Target: phosphopantetheine--protein transferase domain-containing protein from Azospirillaceae

Target sequence: MRDGIAMRGDWRNETIIVSLSVDGLGSRDLASLHQLLDAGEQDRAASFHFDADRHSYIAAHGLLRLFLGAWLGRSPTQLAFNAGTWGKPALVRGGAPFSISHTRGMVAVAIAPQGEVGVDVEQLCPRREPELEIADRWFSTAEVAQIAAIEAEADKRERFMRIWNLKEAVIKATGRGLSQELTGFSVTPAADDDGSSPGLDCHEEWLRQAGQWQLEQWHLDGYLLAVAGINGPTTKPRHLKVTADGLAALADGVPVMA

Starting binder sequence: MEEKIKEDIEFIRRIAKKADIEDVFFLLRLLVRMTAYQFGFSDDVQEDLYILLYNLRYQAIEGKLTLEEVLDELEDYLLKVAKATKEEQEEERQ

A model of the two together, with the target as the first chain:
């Protein structure tokens, strides 16, 4: 039973993150999403050599257009984007804050009713070393200590990825380039299954002054999904998984979320 | 600013001697994202960078480029884009 109309009204008051597994899409799904893209997006999609990379690009931008279209009550094909401040994409005629992320196999879109939002999706897979050497270069000392305190190498690699996934979401929410002081904030992933949200400690004044922050992170079928919000609603950001069947409902302006 | 790009590429070059190709491209993706944010690259430039990176990966997997050649091409491209972005920002100020 579809009830996307009820979800549509509820979700406009919340920060909503939708994710879509690219591997579950057939060629008809991808063709439909491709048809939503503008000429520039289609040219960029055509520039990928591997099908998997091209399909993720098409799916991410098609999903963005469908989700924003449903949110705003506008045709997905009539949405126009420009480079916003600091290069973050923005709607030409205004609308809602949004963020897009894609990786091979999975794509995600976040929309917030107000404030700013950043989303990041990463494949969580075993990495070989050197996690600490990489962390020493780009993470804060508190974050390096989190990784160093872990004994098992696989768990160190997972912690590294969880920290990076959250830091990416934070960076994208600001829409602003960070200086050499990418160590200007520290994130702390939440423990699995304890219901808590990830932590953020802002060491730099401009990050602290940006507003009230909210972070959430999920593990989705071997992927990490993180969202960061600034001055959004006080309710927790909500993640919804969209399937190929749900895309058809969303195209009709009726979000059918899992 | 450009010195930082060279230093980051050199760091990845050292790691690449002991990492597999997928780990190297993960680090290159991180580098591209951080560089884009540090220099304030537009969304169009960021998309072009990701396309370049994914296609360099294709060429490396196909044996058309060595990892050293990938790193050299990415460094050259990042330096060119950083210079062009800086000049564009100065012209808009005038």
């Amino acid at each position: 039973m579809r009830d996307g109309i009820a979800m549509r009204g509820d979700w406009r008051n919340e920060t909503i993150i939708v994710s879509l597994s690219v591997d579950g899409l057939g060629s008809r799904d991808l063709a439909s999403l491709h048809q939503l893209l503008d000429a520039g997006e289609q040219d960029r999609a055509a520039s990928f050599h591997f099908d998997a990379d091209r399909h993720s690009y098409i799916a991410a931008h098609g999903l963005l257009r469908l989700f924003l279209g449903a949110w705003l009550g506008r045709s997905p094909t009539q949405l126009a984007f420009n480079a916003g401040t600091w290069g973050k994409p923005a709607l030409v005629r205004g609308g809602a804050p949004f963020s897009i992320s894609h990786t091979r196999g999975m794509v995600a879109v976040a929309i917030a009713p107000q404030g700013e939002v950043g989303v990041d999706v990463e494949q969580l897979c075993p990495r070989r070393e050197p996690e600490l050497e990489i962390a020493d270069r780009w993470f804060s000392t508190a974050e390096v200590a989190q990784i160093a305190a872990i004994e098992a190498e696989a768990d160190k690699r997972e912690r590294f990825m969880r920290i990076w996934n959250l830091k990416e979401a934070v960076i994208k929410a600001t829409g602003r380039g960070l200086s050499q002081e990418l160590t200007g904030f520290s994130v702390t992933p939440a423990a699995d299954d304890d219901g808590s949200s990830p932590g953020l400690d802002c060491h730099e004044e401009w990050l602290r002054q940006a507003g009230q922050w909210q972070l959430e992170q999920w593990h989705l079928d071997g992927y990490l999904l993180a969202v960061a919000g600034i001055n959004g609603p006080t309710t927790k950001p909500r993640h919804l998984k969209v399937t190929a069947d749900g895309l058809a409902a969303l195209a009709d302006g009726v979000p059918v979320m899992a | 600013m450009e010195e930082k790009i060279k230093e980051d590429i050199e760091f990845i070059r050292r790691i690449a001697k002991k990492a597999d190709i997928e780990d190297v491209f993960f680090l290159l993706r991180l580098l591209v994202r951080m560089t884009a944010y540090q220099f304030g690259f537009s969304d169009d430039v960021q998309e072009d960078l990701y396309i370049l990176l994914y296609n360099l990966r294709y060429q490396a997997i196909e044996g058309k480029l060595t990892l050293e050649e990938v790193l050299d091409e990415l460094e050259d491209y990042l330096l060119k884009v950083a210079k062009a972005t800086k000049e564009e920002q100065e012209e808009e100020r005038q």

All structures and binding changes described here are computational predictions, not experimental observations.

## Design 1: D20L

D20 sits in a binder loop and makes no lasting contact with the target. With D20L, the design is predicted to bind about as well as its parent, the starting sequence, which stays in place. The leucine only grazes target R127, probably burying too little surface to matter.

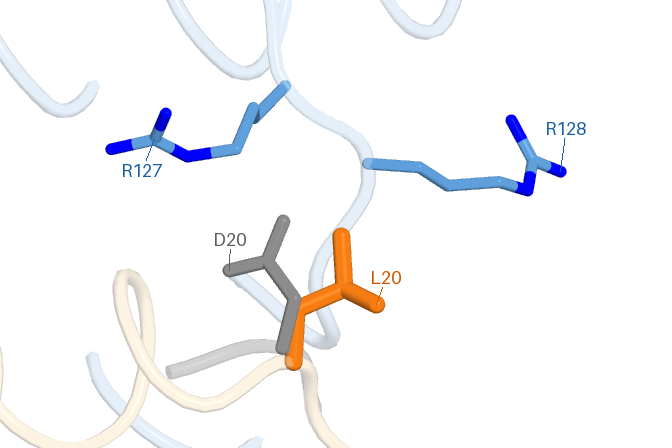
D20L near target R127 and R128, with the old side chain in gray, the new one in orange and target residues in blue. Each close-up shows one of several predicted models, with close polar atoms joined by dashes; the text follows the consensus of the predictions, so the two can differ.

## Design 2: R57D

R57, on binder helix 3, lies close to the like charge of target R104. Reversing its charge with R57D is computed to be neutral and is not kept. The aspartate brushes target F50 and R104 without forming a salt bridge, so it may be too short to exploit the opposite charge.

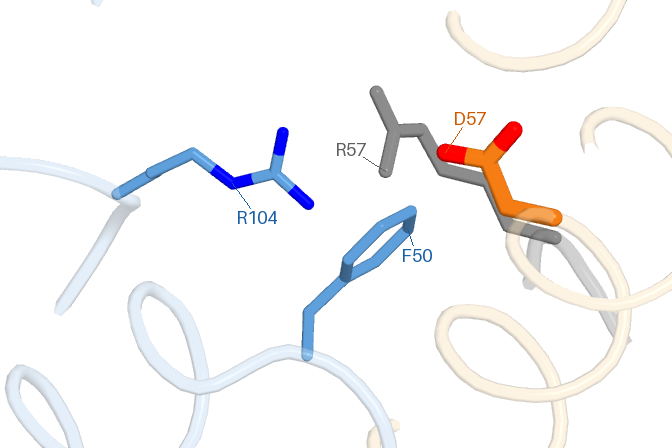
R57D with target F50 and R104.

## Design 3: R57A

R57A trims the same arginine, the neighbor of target R104, to a methyl group. The design scores level with the parent, which is retained. The alanine is out of contact, while binder E47 picks up target Y57. Both mutations at position 57 suggest that the repulsion costs little.

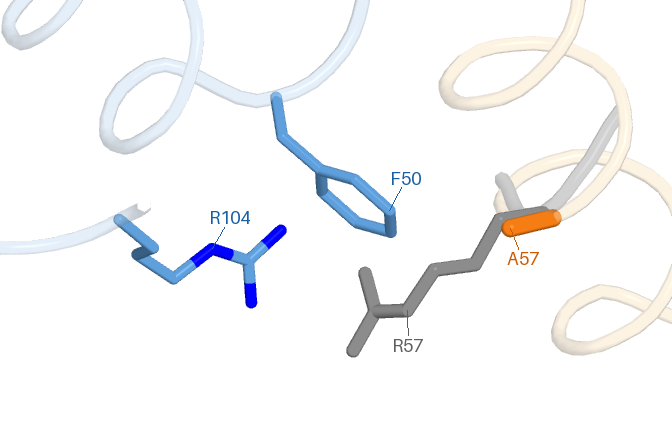
R57A with target F50 and R104.

## Design 4: L30R

L30, on binder helix 2, rests against target W138 and W164. L30R is expected to leave affinity about the same and is not carried forward. The arginine keeps W164, loses W138 and forms a salt bridge with target E168. The new charge pair may just offset the lost hydrophobic contact.

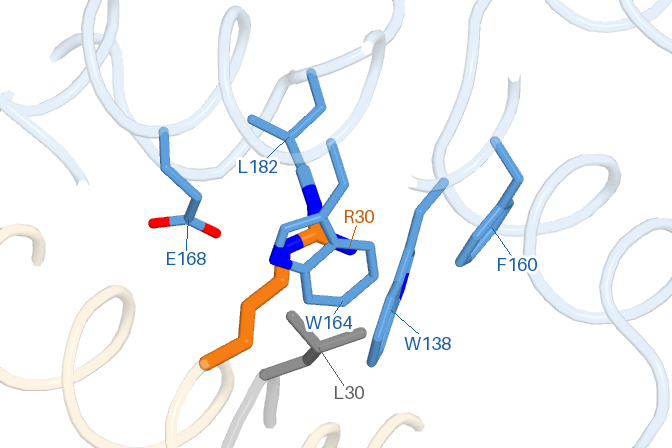
L30R among target W138, F160, W164, E168 and L182.

## Design 5: N55Y

N55, on binder helix 3, hydrogen-bonds to the backbone of target S47 and H49 and lies against H49. The N55Y design is predicted to bind more weakly, so the parent stands. Tyrosine makes only glancing contact with H49, and binder I51 and I61 lose contact with target R44 and F50, respectively. A small amide probably suits this exposed backbone in a way that a bulky ring cannot.

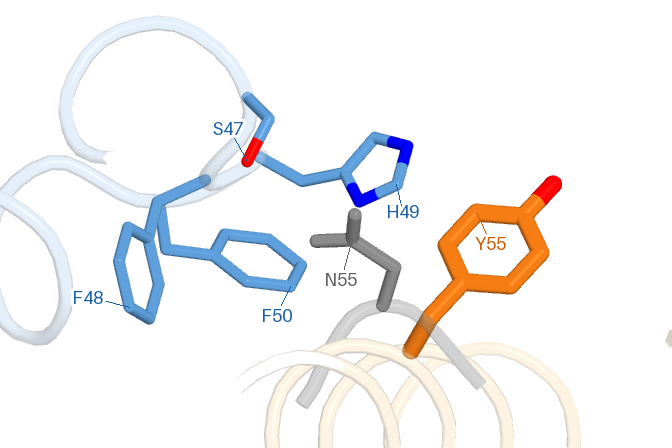
N55Y beside target S47, F48, H49 and F50.

## Design 6: F41Q

F41, in the binder loop between helices 2 and 3, lightly touches target W86 and G87. F41Q is computed to be unfavorable and is dropped. The glutamine just reaches G87, and binder N55 loses its hydrogen bond to the target H49 backbone. The direct contacts explain little, but the ring may help hold the binder's helices in position.

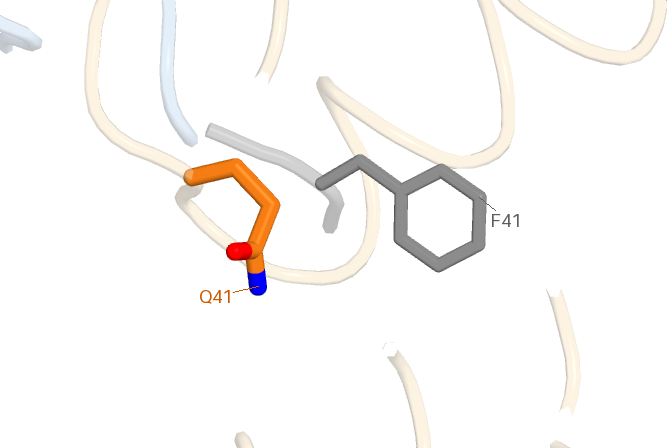
F41Q, with no target residue near enough to be drawn.

## Design 7: R14E

R14, on binder helix 1, forms a salt bridge with target E133. After R14E, predicted binding is essentially unchanged, as is the parent. The glutamate makes no persistent contact. The original bridge seems dispensable, as solvent-exposed charge pairs often are.

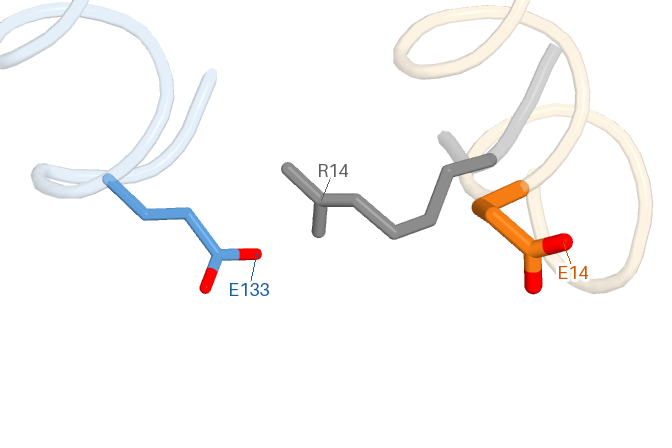
R14E with target E133.

## Design 8: R29K/R33A

Both mutations are on binder helix 2. R29 pairs with target E122 near the like charge of R127, while R33 forms salt bridges with target D120, E122 and E168. R29K/R33A scores about even with the parent and is not adopted.

K29 preserves the E122 bridge, and A33 trades its charge pairs for contact with target W164. Binder L30 and Y37 also gain target F160 and Q180, respectively. The added packing may compensate for the missing bridges, though the two mutations cannot be judged separately.

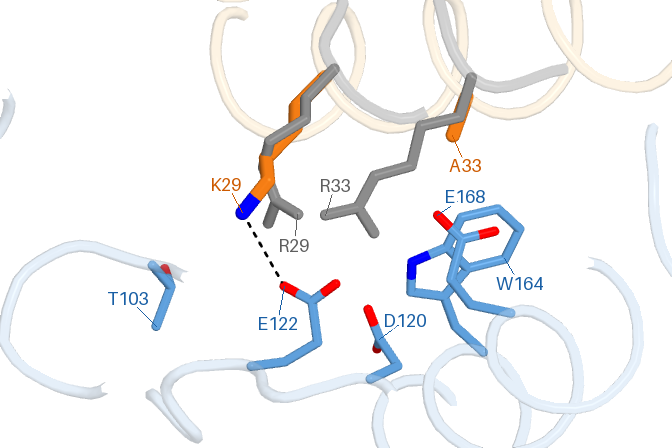
R29K/R33A with target T103, D120, E122, W164 and E168.

## Design 9: F41Y/Y54M

Binder F41 skims target W86 and G87, and Y54, on helix 3, lies against target F48 and D53. Together, F41Y/Y54M is expected to have little effect on affinity, and the parent remains. Y41 still grazes G87, and M54 keeps both of the tyrosine's partners. The result fits a preference for a ring at 41 and suggests that none is needed at 54.

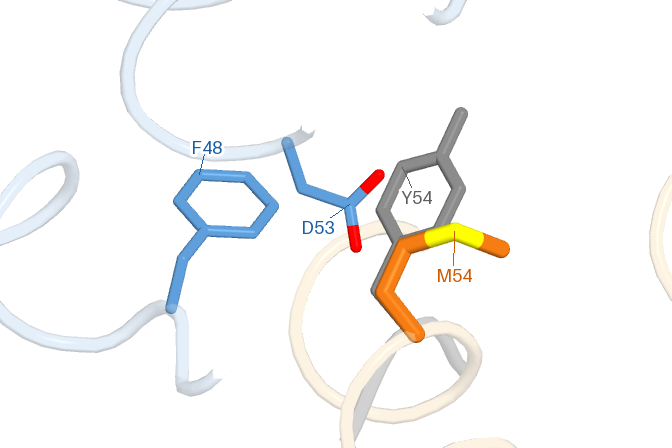
Y54M with target F48 and D53.

## Design 10: M34V/Q38K

On binder helix 2, M34 contacts target W138 and L182, while Q38 only skirts the target loop from G177 to Q180. M34V/Q38K is predicted to bind more tightly and becomes the new parent.

V34 retains both hydrophobic partners. K38 forms a salt bridge with target E181, and its backbone hydrogen-bonds to that of target S179. Nearby, binder L30 gains target F160, L31 gains W138, and Y37 gains Q180. The smaller valine may let the helix settle closer while the lysine engages the loop, but neither mutation is tested alone.

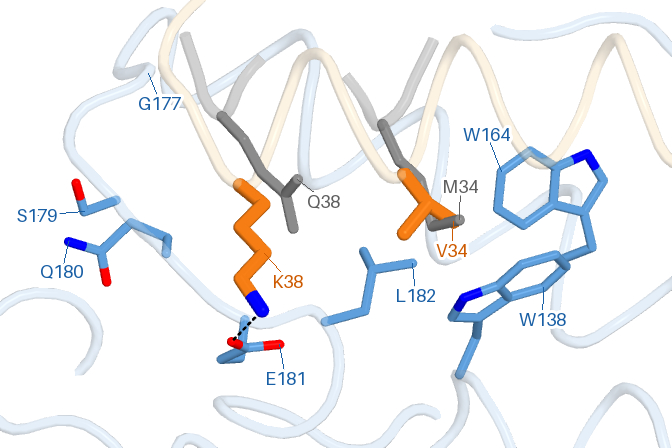
M34V/Q38K with target W138, W164, G177, S179, Q180, E181 and L182.

## Design 11: V34I/E47W

Binder V34 sits against target W138 and L182, and E47, on helix 3, against target R44. V34I/E47W is expected to reduce affinity and is discarded.

I34 adds target W164, and W47 spreads across target R44, Y57, H61 and H102. However, binder L31 loses W138, and Y37 loses target Q180 and E181. Extra bulk at either site may shift helix 2, and the tryptophan also removes an acid from a basic, polar patch. Touching more residues does not guarantee a better fit.

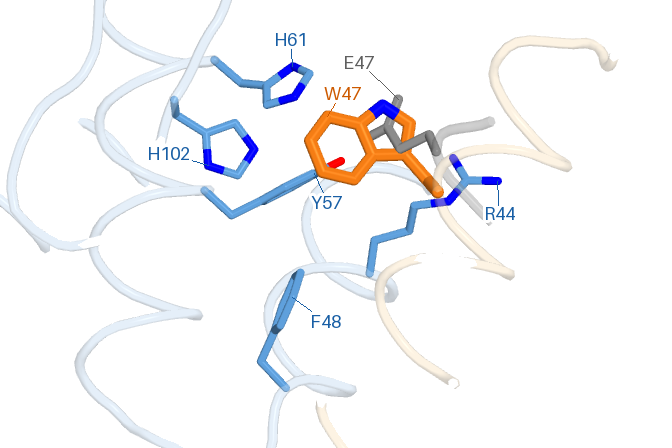
E47W among target R44, F48, Y57, H61 and H102.

## Design 12: L31M

L31, on binder helix 2, leans on target W138. L31M is computed to be neither favorable nor unfavorable, so leucine stays. Methionine keeps the W138 contact, suggesting that either hydrophobic side chain serves. Binder V34 gains target W164, while K38 loses its backbone bond to target S179.

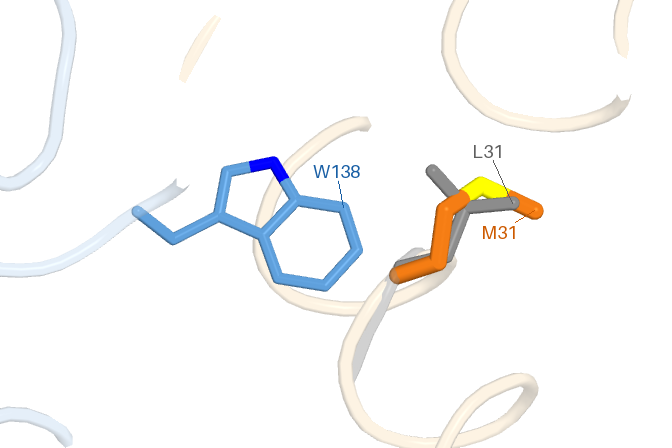
L31M with target W138.

## Design 13: L30Y/D44F

Binder L30 nestles among target W138, F160 and W164. Binder D44, on helix 3, makes only light contact with target R44, A83 and G87 in this parent. The L30Y/D44F design is predicted to bind worse and is set aside.

Y30 keeps F160 and W164 but loses W138. F44 lies against target R44, F81 and N82, with a backbone hydrogen bond to R44. Tyrosine may fit the aromatic cluster poorly, or losing the acid near R44 may be costly. The pair does not distinguish these possibilities.

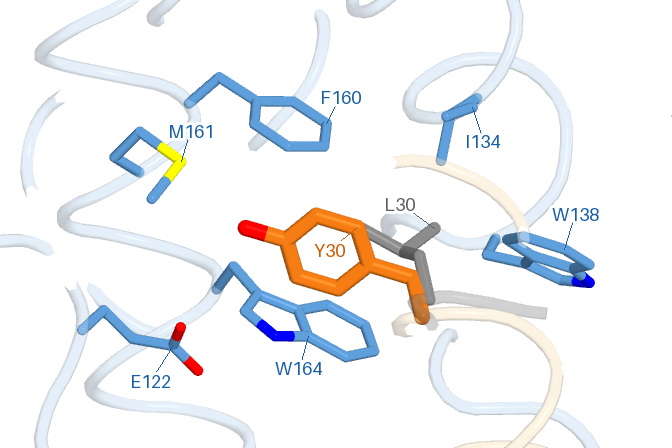
L30Y with target E122, I134, W138, F160, M161 and W164.

## Design 14: K18L

K18, on binder helix 1, pairs with target E133 in the starting model but has no stable partner in the current parent. K18L scores below the parent and is not kept. The leucine just brushes target R128, and binder D23 loses contact with target E129. These small changes do not clearly explain the result.

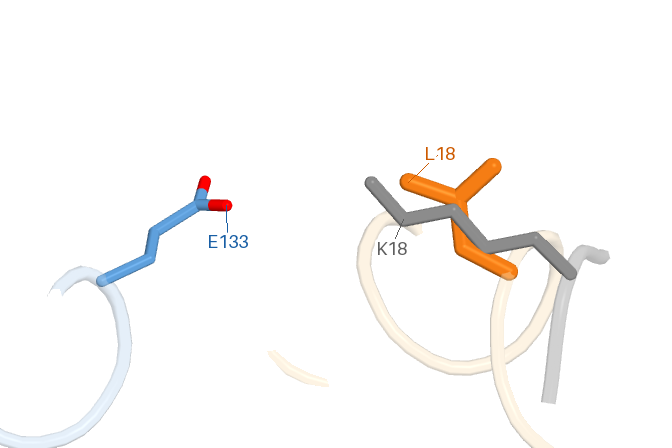
K18L with target E133.

## Design 15: R33K/R57V

In this parent, binder R33 forms a salt bridge with target E168 and contacts W164 and the like-charged K172. Binder R57 remains near target R104. Predicted affinity holds roughly steady with R33K/R57V, and neither mutation is retained. K33 keeps W164 and the E168 bridge, while V57 is out of contact. Lysine appears able to stand in for arginine, and position 57 again looks tolerant.

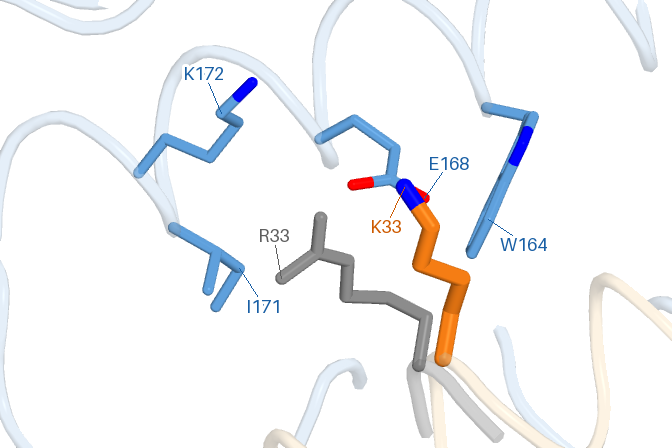
R33K with target W164, E168, I171 and K172.

## Design 16: Y54S

Binder Y54 rests its ring against target F48 and D53. Y54S is expected to enhance affinity, and this design takes over as the parent.

Serine keeps the F48 contact and adds a hydrogen bond to D53. On helix 2, binder V34 gains target W164 and Y37 hydrogen-bonds to target E168, although D8 and R14 on helix 1 lose contacts. A short hydroxyl side chain probably suits the aspartate better than a bulky one. That fits the lack of gain from methionine in design 9, where it accompanied F41Y.

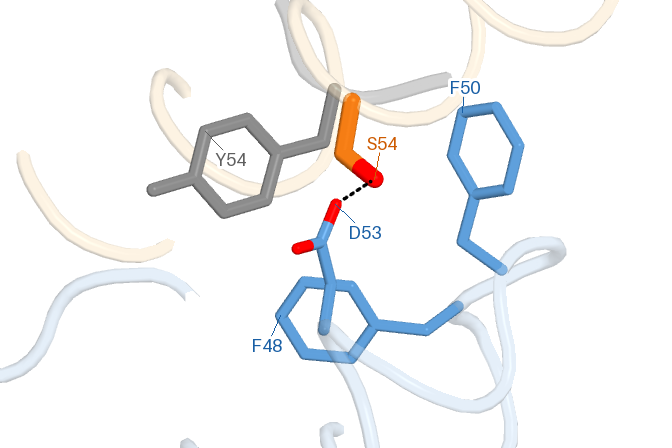
Y54S with target F48, F50 and D53.

## Design 17: F25Y

F25, on binder helix 2, has no regular contact with the target. The F25Y design is predicted to bind much like the parent, which is kept. The tyrosine also stays clear of the target, so its hydroxyl presumably adds nothing to the interface, although binder D8, R14 and I61 regain earlier contacts.

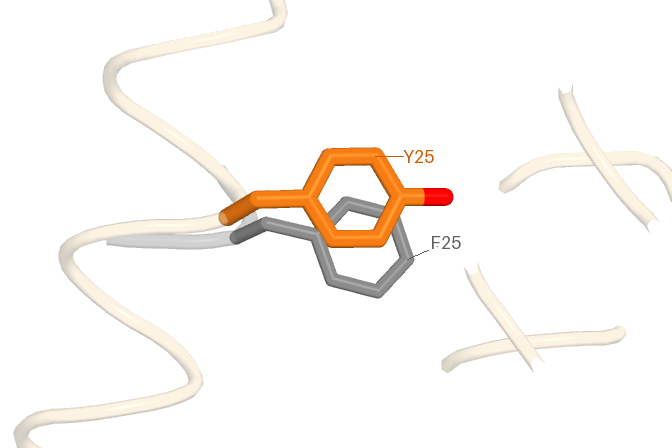
F25Y, with no target residue close enough to show.

## Best design and target preferences

The best design comes from design 16 and carries M34V/Q38K/Y54S. It is predicted to bind far better than the starting sequence, with a confidently modelled interface.

Final binder sequence: MEEKIKEDIEFIRRIAKKADIEDVFFLLRLLVRVTAYKFGFSDDVQEDLYILLSNLRYQAIEGKLTLEEVLDELEDYLLKVAKATKEEQEEERQ

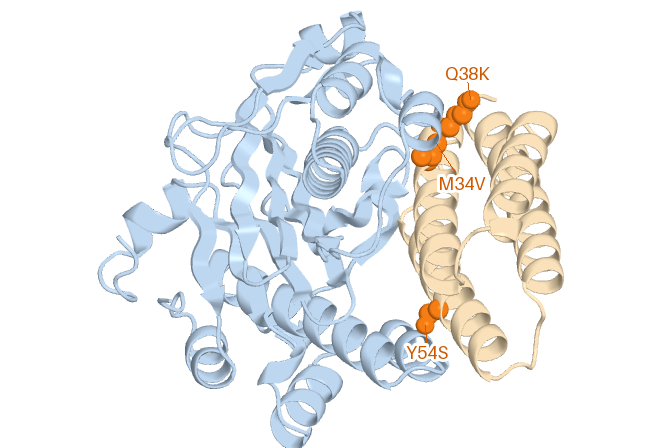
The final complex, with the target in pale blue, the binder in pale orange and side chains that differ from the start as orange spheres.

On helix 2, the predictions favor hydrophobic side chains at binder positions 26, 27, 30, 31 and 34, covering target I134, W138, F160, M161 and W164. Basic residues at 29 and 33 pair with target E122 and E168, though R33A is tolerated alongside R29K, and Y37 hydrogen-bonds to E168. V34 and K38 are favored as a pair, but the K38 salt bridge does not persist in the final model.

On helix 3, the predictions favor small polar residues at 54 and 55, which hydrogen-bond to target D53 and the backbone of S47 and H49. Binder Y50, I51 and Y58 cover the target's F48 to F50 stretch. The acids at binder 44, 47 and 48 surround target R44, with E47 also bonding to H61 and H102. On helix 1, binder D8 and F11 engage target R137.

The mutations tried at binder positions 14, 20, 25 and 57 make little predicted difference. The predictions argue against tyrosine at 55, glutamine at 41 and leucine at 18, and against the bulkier pairs V34I/E47W and L30Y/D44F.